Biochemist: The target is the Rap1a immunity protein domain-containing protein from Enterobacterales: MNAKYISCALFFSFLLPAEAKFYDGQQLYQYAQEYKKAEQGGRSKPGNQLQTGVFIGYVASVIDAYGDEGAQVFCQPNGRLQTYADVVYKYLNDNPNQRVNSAESLVIAAMQESFRCKEPPKWMSNK

The starting antibody Fv, numbered sequentially along each chain, is: VH: QVQLVQSGAEVKKPGASVKVSCKAFGYNFTDYVIHWVRQAPGQGLEWVGWINIENGKTNYAQKFQGRVTMTRDTSISTAYMELSRLRSDDTAVYYCARMEYDSLSFDIWGQGTMVTVSS VL: DIQMTQSPSSVSASVGDRVTIACRASESVIHLLNWYQQRPGKAPQLLIYAAFTLESGVPSRFSGSGSGTDFTLTINSLQPEDFATYYCQQAHGPRFTFGGGTKLEIK

Co-folded model of the target and the binder:
């Protein structure tokens, strides 16, 4: 990086954006469809079983980071991970135009739509 | 109908203290966090701190530690910000703002209180 | 504390133009990034929250994008009422911080 020659505007042009997320909404939706087939008792190829696991694990990870025990951008009630996976599937299914966005953003949006917060984040209350 | 109404403008000398009030209307005051934000003339927004109205817990920006105190009186739905040992560079409009929990954003702002510090 | 850097500090544009404003955080704020509009002599107003979600009543010509450290606000087809100052603000906490602001002026 030849920083001495970069103005503020050119400096931003040479600063790459944060690395792209591994998944966008289209790929996450493909995994969510495999999850739904498995839930309905459908037959899965070995690779499809992996895709179901990726979907569920991805949703769980986002909820851990941003949900009630994390950053608290949404406030899920106590419940099963399958309930939240179904919420995310429905959101992806109903919003095809948004699948160009990152998978992380879409899981957050799905959870925000269904689970609005009624209290401030725990780090403002207890800690 | 939901609004925050702040106390009137203040003129202070260096070394004095100022206490700005912020009265809430139209919502349940104890259910929200109040933030304080200031803006020097011609300058940008500067976050001062927050107070959790329910329990009184606070957090202040590092530059105001030891000089700012945020309190509230839930019986009159009013939050306060007190800034001590005033300097000329504390001259600013001071805003209170309510934090929306879903967004962690400031959805309702008071009208602002001008505090002028001059000798 | 997380420092927020906005660019440009000012921009001149005409009605109908597309404008993009950048905001960079010194460390990841995930999607906890808000945008405010401030018209002269007025308190700021919330425009976008969670990096990309429009507040109720905000026109669709506004959009936000980004995550982690790099965020943008885009205004398509500028209208006369859009000439104001725009601030980003991280909500990662526990201490919040604003960007320095971007003044959007009529050319």

Structural biologist: Nothing here comes from an assay; the structures and all effects on binding are a model's predictions.

Biochemist: Take HC Y101E+D102E. In the binder's heavy chain, HC Tyr101 lies along target residues Cys117 to Pro120, and HC Asp102 forms a salt bridge with target Arg116. Does this hurt or help binding?

Structural biologist: It is predicted to hurt. No reliable pose emerges, so I can only suspect the lost ring or the longer acid. The starting design remains our template, the best so far.

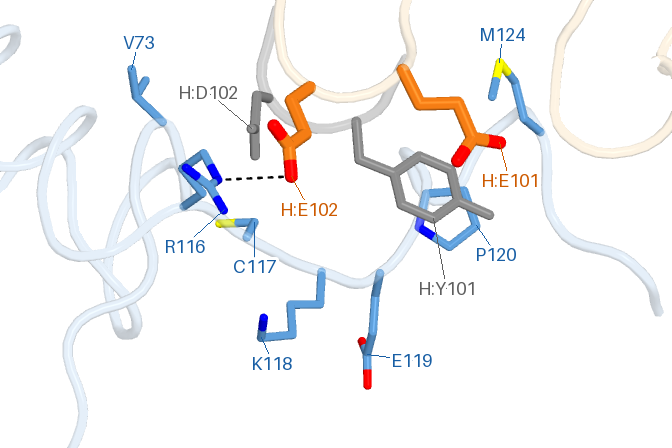
HC Y101E+D102E near target Arg116 to Pro120, with old side chains gray, new ones orange and target residues blue. Dashes in these pictures mark polar contacts in a single prediction; the description keeps to bonds found in a majority of the models.

Biochemist: I'll mark binder residues HC or LC and leave the target's bare. HC K57L+Y101E+D102E also replaces a lysine that hydrogen-bonds to the backbones of Trp123 and Lys127. Is it a stronger binder than the template?

Structural biologist: No, it is predicted to be weaker. Adding the leucine doesn't rescue the two glutamates, and the placement is again too uncertain to interpret.

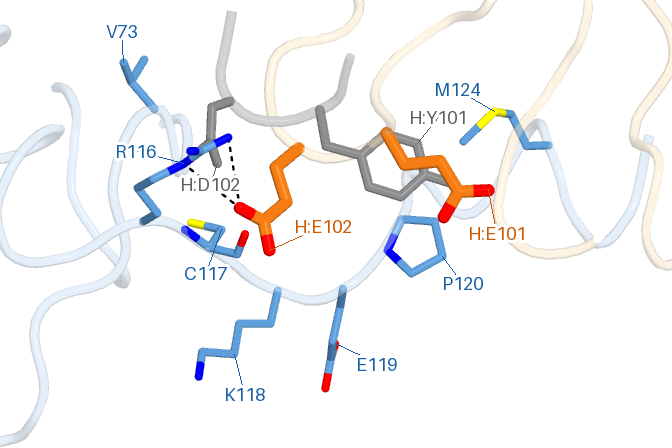
The HC Y101E+D102E part of this variant, beside target Arg116 to Pro120.

Biochemist: HC D102I+L104F with LC I30Y changes residues touching Arg116, Pro121 and Tyr66, respectively. Which bin: stronger binder, weaker binder or no change?

Structural biologist: Weaker binder, as modelled. Isoleucine cannot form a salt bridge, which may matter, but there is no trustworthy pose to check that against.

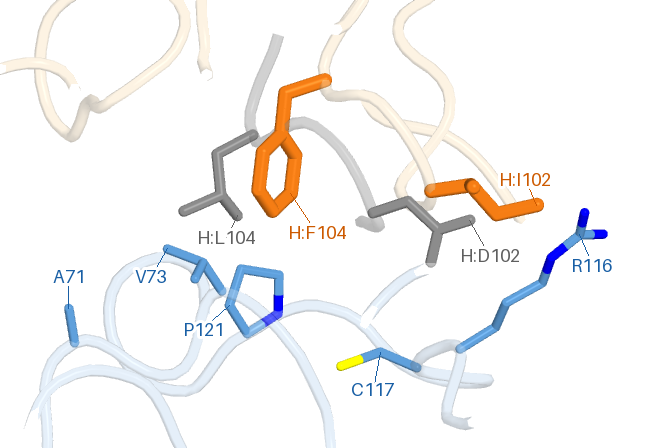
HC D102I+L104F near target Val73, Arg116 and Pro121.

Biochemist: I'm deciding whether to order HC Y101N with LC P94E. The tyrosine covers Cys117 to Pro120, and the proline rests against Trp123. Better or worse than the template?

Structural biologist: Far better; predicted binding improves greatly, and this becomes the template. HC Asn101 still touches Cys117, Glu119 and Pro120, and hydrogen-bonds to the Lys118 backbone, while LC Glu94 only grazes Asn2 and Trp123. A small amide plausibly suits exposed loop backbone. But the pose also shifts, bringing LC Phe52 against Gln98 and Asn101 while shedding some packing on Trp123 and Met124, so neither substitution gets sole credit.

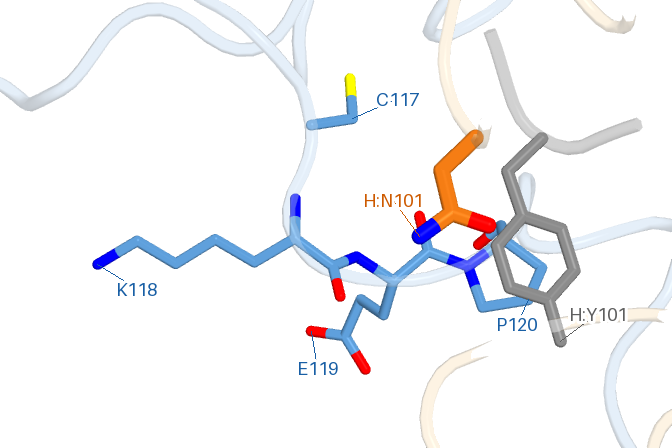
HC Y101N beside target Cys117 to Pro120.

Biochemist: LC Phe52 now contacts Gln98, Asn101, Ser105, Leu106 and Ala109, LC His92 touches Tyr5, and LC Glu94 makes little contact. True or false: LC F52S+H92K+E94N would outperform the template.

Structural biologist: False, it is expected to underperform. LC Ser52 only brushes Gln98 and Asn101, and LC Lys92 finds no lasting partner, although LC Asn94 settles against Trp123. Serine is probably too small to cover that largely helical patch.

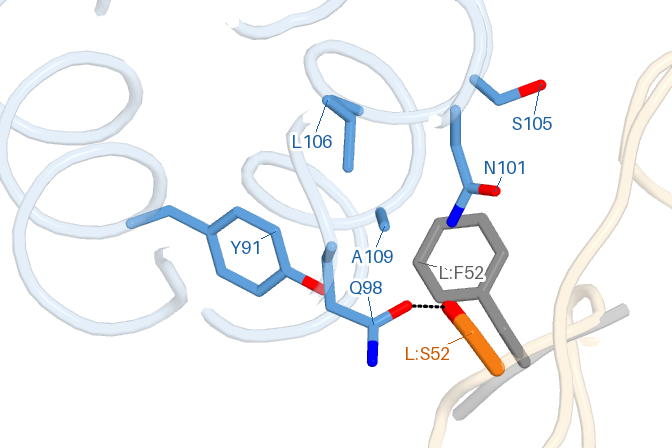
LC F52S facing target Gln98, Asn101, Ser105 and Ala109.

Biochemist: HC Asn55 now just reaches Ser125, and HC Leu104 sits against Pro121. Classify HC N55D+L104Y as affinity-enhancing, affinity-reducing or neutral.

Structural biologist: Affinity-enhancing in the predictions, so it is the new template. HC Tyr104 contacts Val73, Pro121 and Trp123 and hydrogen-bonds to the backbones of Ala71 and Gln72. HC Asp55 bonds to the Asn126 backbone. Both may contribute; tyrosine seems apt because its ring covers nonpolar surface while its hydroxyl can reach polar backbone atoms.

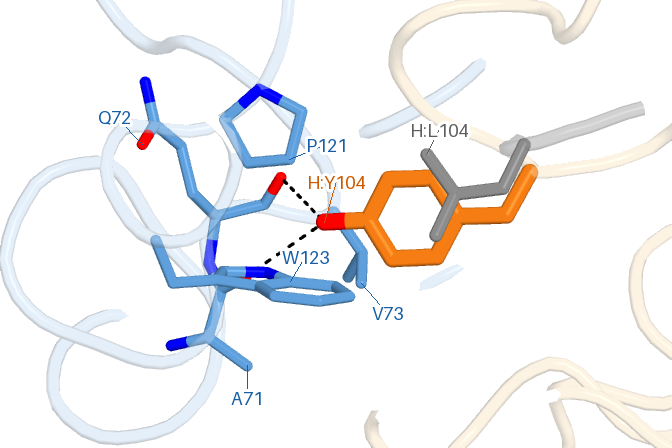
HC L104Y among target Ala71, Gln72, Val73, Pro121 and Trp123.

Biochemist: HC D55S with LC H31M+F52I replaces that aspartate at Asn126, a histidine against Ile108, and the phenylalanine on the helical patch. Does it hurt or help?

Structural biologist: It helps predicted binding, and all three carry forward into the template. LC Ile52 touches Asn101, Ser105 and Ala109, and its own backbone hydrogen-bonds to Gln98. LC Met31 stays on Ile108, while HC Ser55 gives up the Asn126 bond. The aliphatic side chains may fit the helix better, but their effects aren't separated.

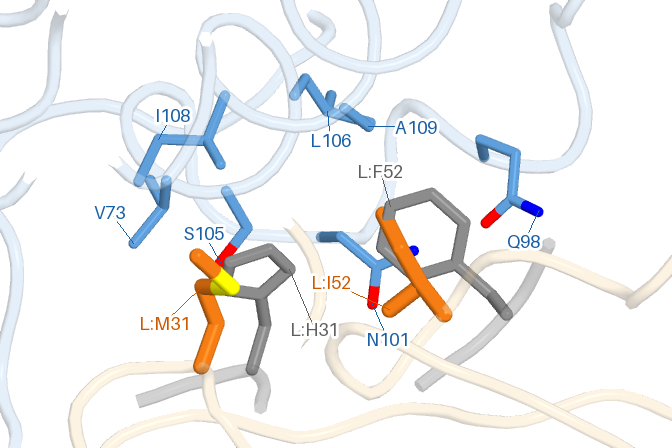
LC H31M+F52I against target Gln98, Ser105, Ile108 and Ala109.

Biochemist: HC Met99 contacts Met124, and LC Leu32 contacts Val73. Is HC M99L with LC L32F a stronger binder than the template?

Structural biologist: No, it is computed to be weaker. Both contacts survive, and HC Leu99 adds Pro121, but HC Tyr104 loses its bond to Gln72. Reshaping the packing around Val73 and Pro121 may disturb the tyrosine that shares them.

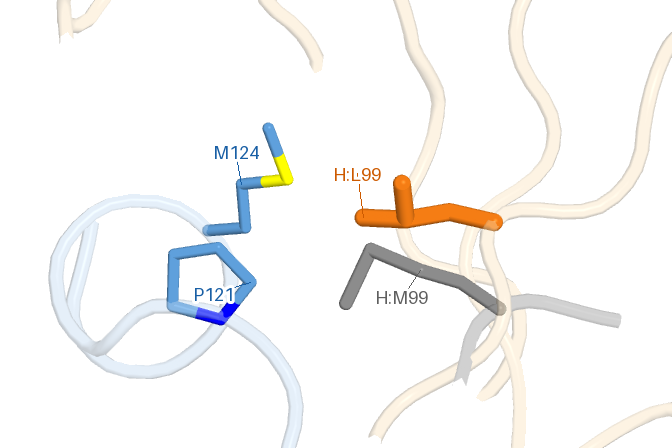
HC M99L beside target Pro121 and Met124.

Biochemist: HC Asp31 skims Lys118 to Pro120, and LC His92 now hardly reaches Asn2. Sort HC D31H with LC H92L: stronger, weaker or no change?

Structural biologist: A weaker binder, by prediction. HC His31 skims the same residues, and LC Leu92 has no stable contact. The contacts don't explain this drop.

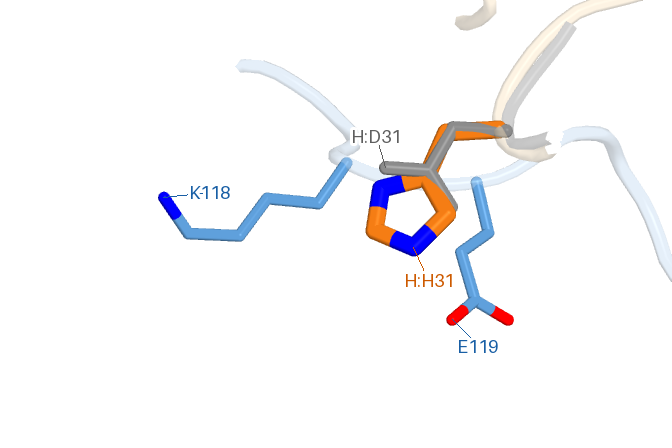
HC D31H near target Lys118 and Glu119.

Biochemist: Suppose I order LC Y49R+I52R. The framework tyrosine hydrogen-bonds to Arg116, and the isoleucine holds Gln98, Asn101, Ser105 and Ala109. Better or worse?

Structural biologist: Worse; modelled binding drops. LC Arg49 puts a positive charge close to Arg116, and LC Arg52 retains only Ser105. Repulsion and lost packing are both likely costs.

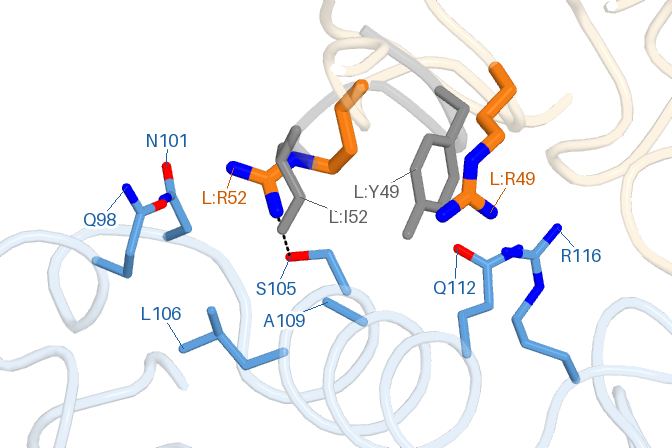
LC Y49R+I52R near target Gln98, Ser105, Ala109 and Arg116.

Biochemist: HC Asp102 pairs with Arg116 and bonds to the Cys117 backbone, while HC Tyr104 spans Ala71, Gln72, Val73 and Pro121. True or false: HC D102L+Y104N would outperform the template.

Structural biologist: False, it is predicted to underperform by a wide margin. HC Leu102 touches Gln112 and Cys117 without either polar interaction, and HC Asn104 scarcely reaches Pro121. Two anchors appear to go at once.

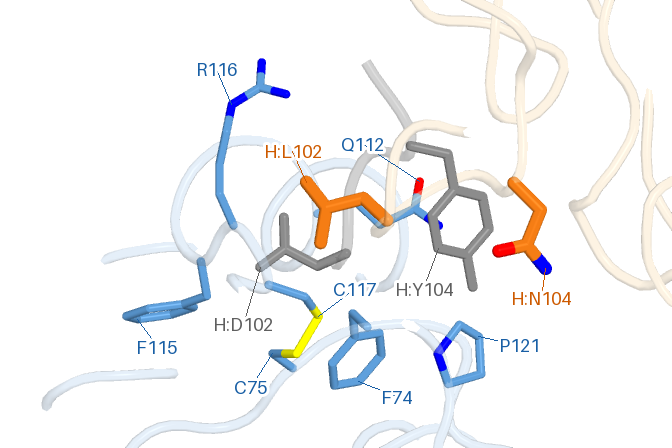
HC D102L+Y104N near target Gln112, Arg116, Cys117 and Pro121.

Biochemist: HC Glu100 also forms a salt bridge with Arg116, and HC Asn101 bonds to the Lys118 backbone. How would you classify HC E100Y+N101Y?

Structural biologist: Affinity-reducing, as computed. HC Tyr100 takes over the Lys118 bond, and HC Tyr101 lies against Glu119, Pro120 and Met124. That apparently fails to repay the lost salt bridge and HC Asp102's lost hold on Cys117.

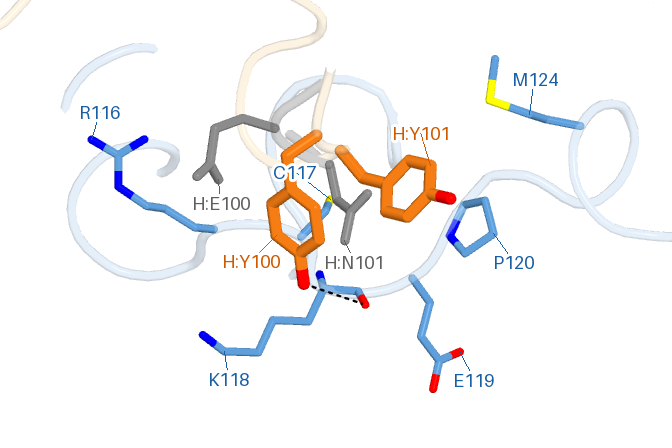
HC E100Y+N101Y along target Arg116 to Pro120 and Met124.

Biochemist: HC N101Y+Y104L with LC I52F restores three starting residues, replacing those bonded to Lys118, to Ala71 and Gln72, and to Gln98. Hurts or helps?

Structural biologist: It hurts predicted binding badly. HC Tyr101 covers Cys117 to Pro120, HC Leu104 touches Pro121, and LC Phe52 covers the helical patch, but all those hydrogen bonds disappear. Packing alone seems a poor replacement.

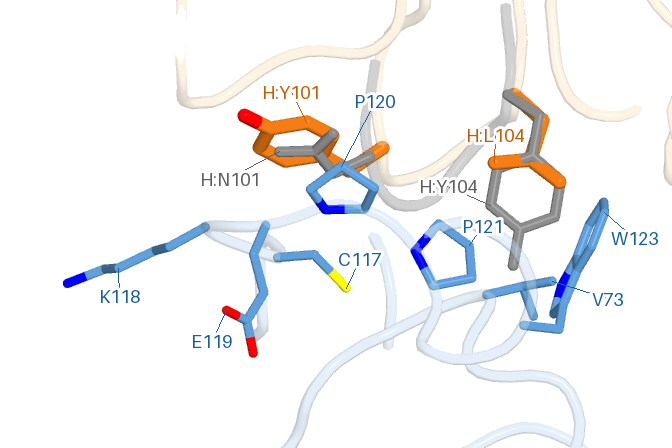
HC N101Y+Y104L near target Val73 and Cys117 to Pro121.

Biochemist: HC S55D+D102N with LC I30H changes a serine grazing Met124, Ser125 and Lys127, the aspartate on Arg116, and an isoleucine against Tyr66. Is it stronger than the template?

Structural biologist: No, weaker in the model. HC Asp55 regains the Asn126 bond, HC Asn102 bonds to the Phe115 and Cys117 backbones, and LC His30 bonds to Tyr66. The salt bridge is gone, though, which suggests that charge at HC 102 matters more than these extra hydrogen bonds.

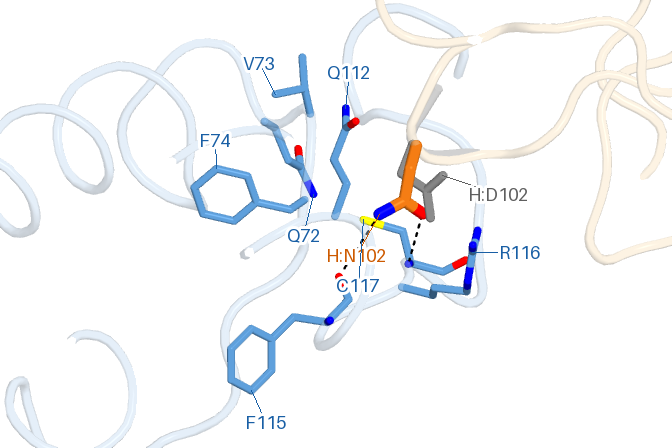
HC D102N beside target Phe115, Arg116 and Cys117.

Biochemist: HC D31P+N101F+S103K replaces the aspartate skimming Lys118 to Pro120, the asparagine bonded to Lys118, and a serine just reaching Gln112. Which bin?

Structural biologist: No appreciable change is predicted, so the template stays. HC Pro31 grazes Pro120, HC Phe101 lies along Cys117 to Pro120, and HC Lys103 contacts Arg116 despite their like charges. The backbone of HC Asp102 gains a bond to Gln112. Gains may offset losses, and asparagine at HC 101 doesn't appear indispensable.

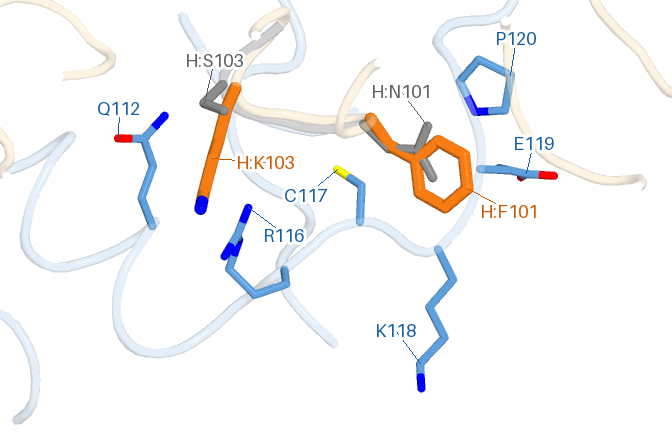
HC N101F+S103K near target Gln112 and Arg116 to Pro120.

Biochemist: What about ordering HC Y104L with LC I52N? The tyrosine bonds to Ala71 and Gln72, and the isoleucine sits on the helical patch. Better or worse?

Structural biologist: Far worse; expected binding falls sharply. HC Leu104 keeps only Pro121, and LC Asn52 makes merely glancing contacts. Every variant that removes this tyrosine fares far worse, which points to its importance, though it is never changed alone.

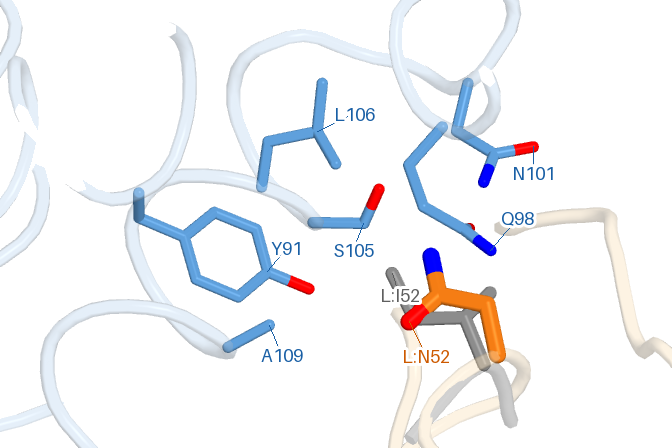
LC I52N facing target Tyr91, Gln98, Asn101 and Ser105.

Biochemist: Consider HC D31G+N52D with LC I52L. HC Asp31 is peripheral, HC Asn52 hydrogen-bonds to Ser125 and the Met124 backbone, and LC Ile52 holds the helical patch. True or false: it would outperform the template.

Structural biologist: False, the prediction has it underperforming. HC Gly31 stays peripheral, HC Asp52 touches Ser125 but loses both bonds, and LC Leu52 keeps only Asn101. Aspartate lacks the amide's hydrogen-bond donor, and leucine branches differently from isoleucine; either could matter.

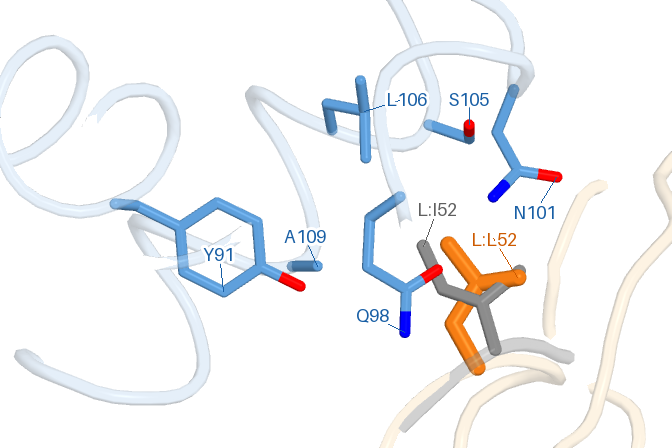
LC I52L near target Gln98, Asn101, Ser105 and Ala109.

Biochemist: Which design comes out best overall?

Structural biologist: The one carrying HC N55S+Y101N+L104Y and LC H31M+F52I+P94E. It is predicted to bind far better than the start, with moderate confidence in its interface: VH: QVQLVQSGAEVKKPGASVKVSCKAFGYNFTDYVIHWVRQAPGQGLEWVGWINIESGKTNYAQKFQGRVTMTRDTSISTAYMELSRLRSDDTAVYYCARMENDSYSFDIWGQGTMVTVSS VL: DIQMTQSPSSVSASVGDRVTIACRASESVIMLLNWYQQRPGKAPQLLIYAAITLESGVPSRFSGSGSGTDFTLTINSLQPEDFATYYCQQAHGERFTFGGGTKLEIK

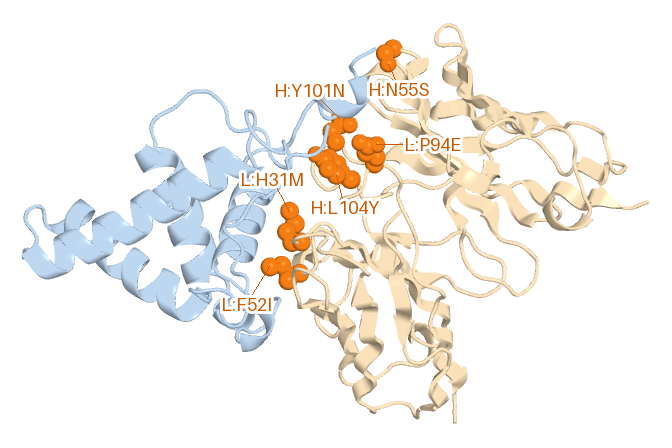
The final complex, with the target pale blue, the binder pale orange and side chains that differ from the start as orange spheres.

Biochemist: So what does this target want from a binder?

Structural biologist: The predictions favor an HC CDR3 that combines charge pairing with hydrogen bonds to the target's backbone. That means acids at HC 100 and 102 for Arg116, and tyrosine at HC 104 to bond to Ala71 and Gln72 while covering Val73 and Pro121. Asparagine at HC 101 suits the Lys118 loop, although one variant with phenylalanine ties. Asparagine at HC 52 and lysine at HC 57 hold the backbone around Trp123 to Asn126.

On the light chain, they favor isoleucine at LC 52 against Ser105 and Ala109, with methionine at LC 31 on Ile108 and tyrosine at LC 49 beside Arg116. They argue against neutralizing the CDR3 acids, shrinking HC 104, putting arginine at LC 49, or making LC 52 small or polar. Because the substitutions come in groups, each of these preferences remains an inference.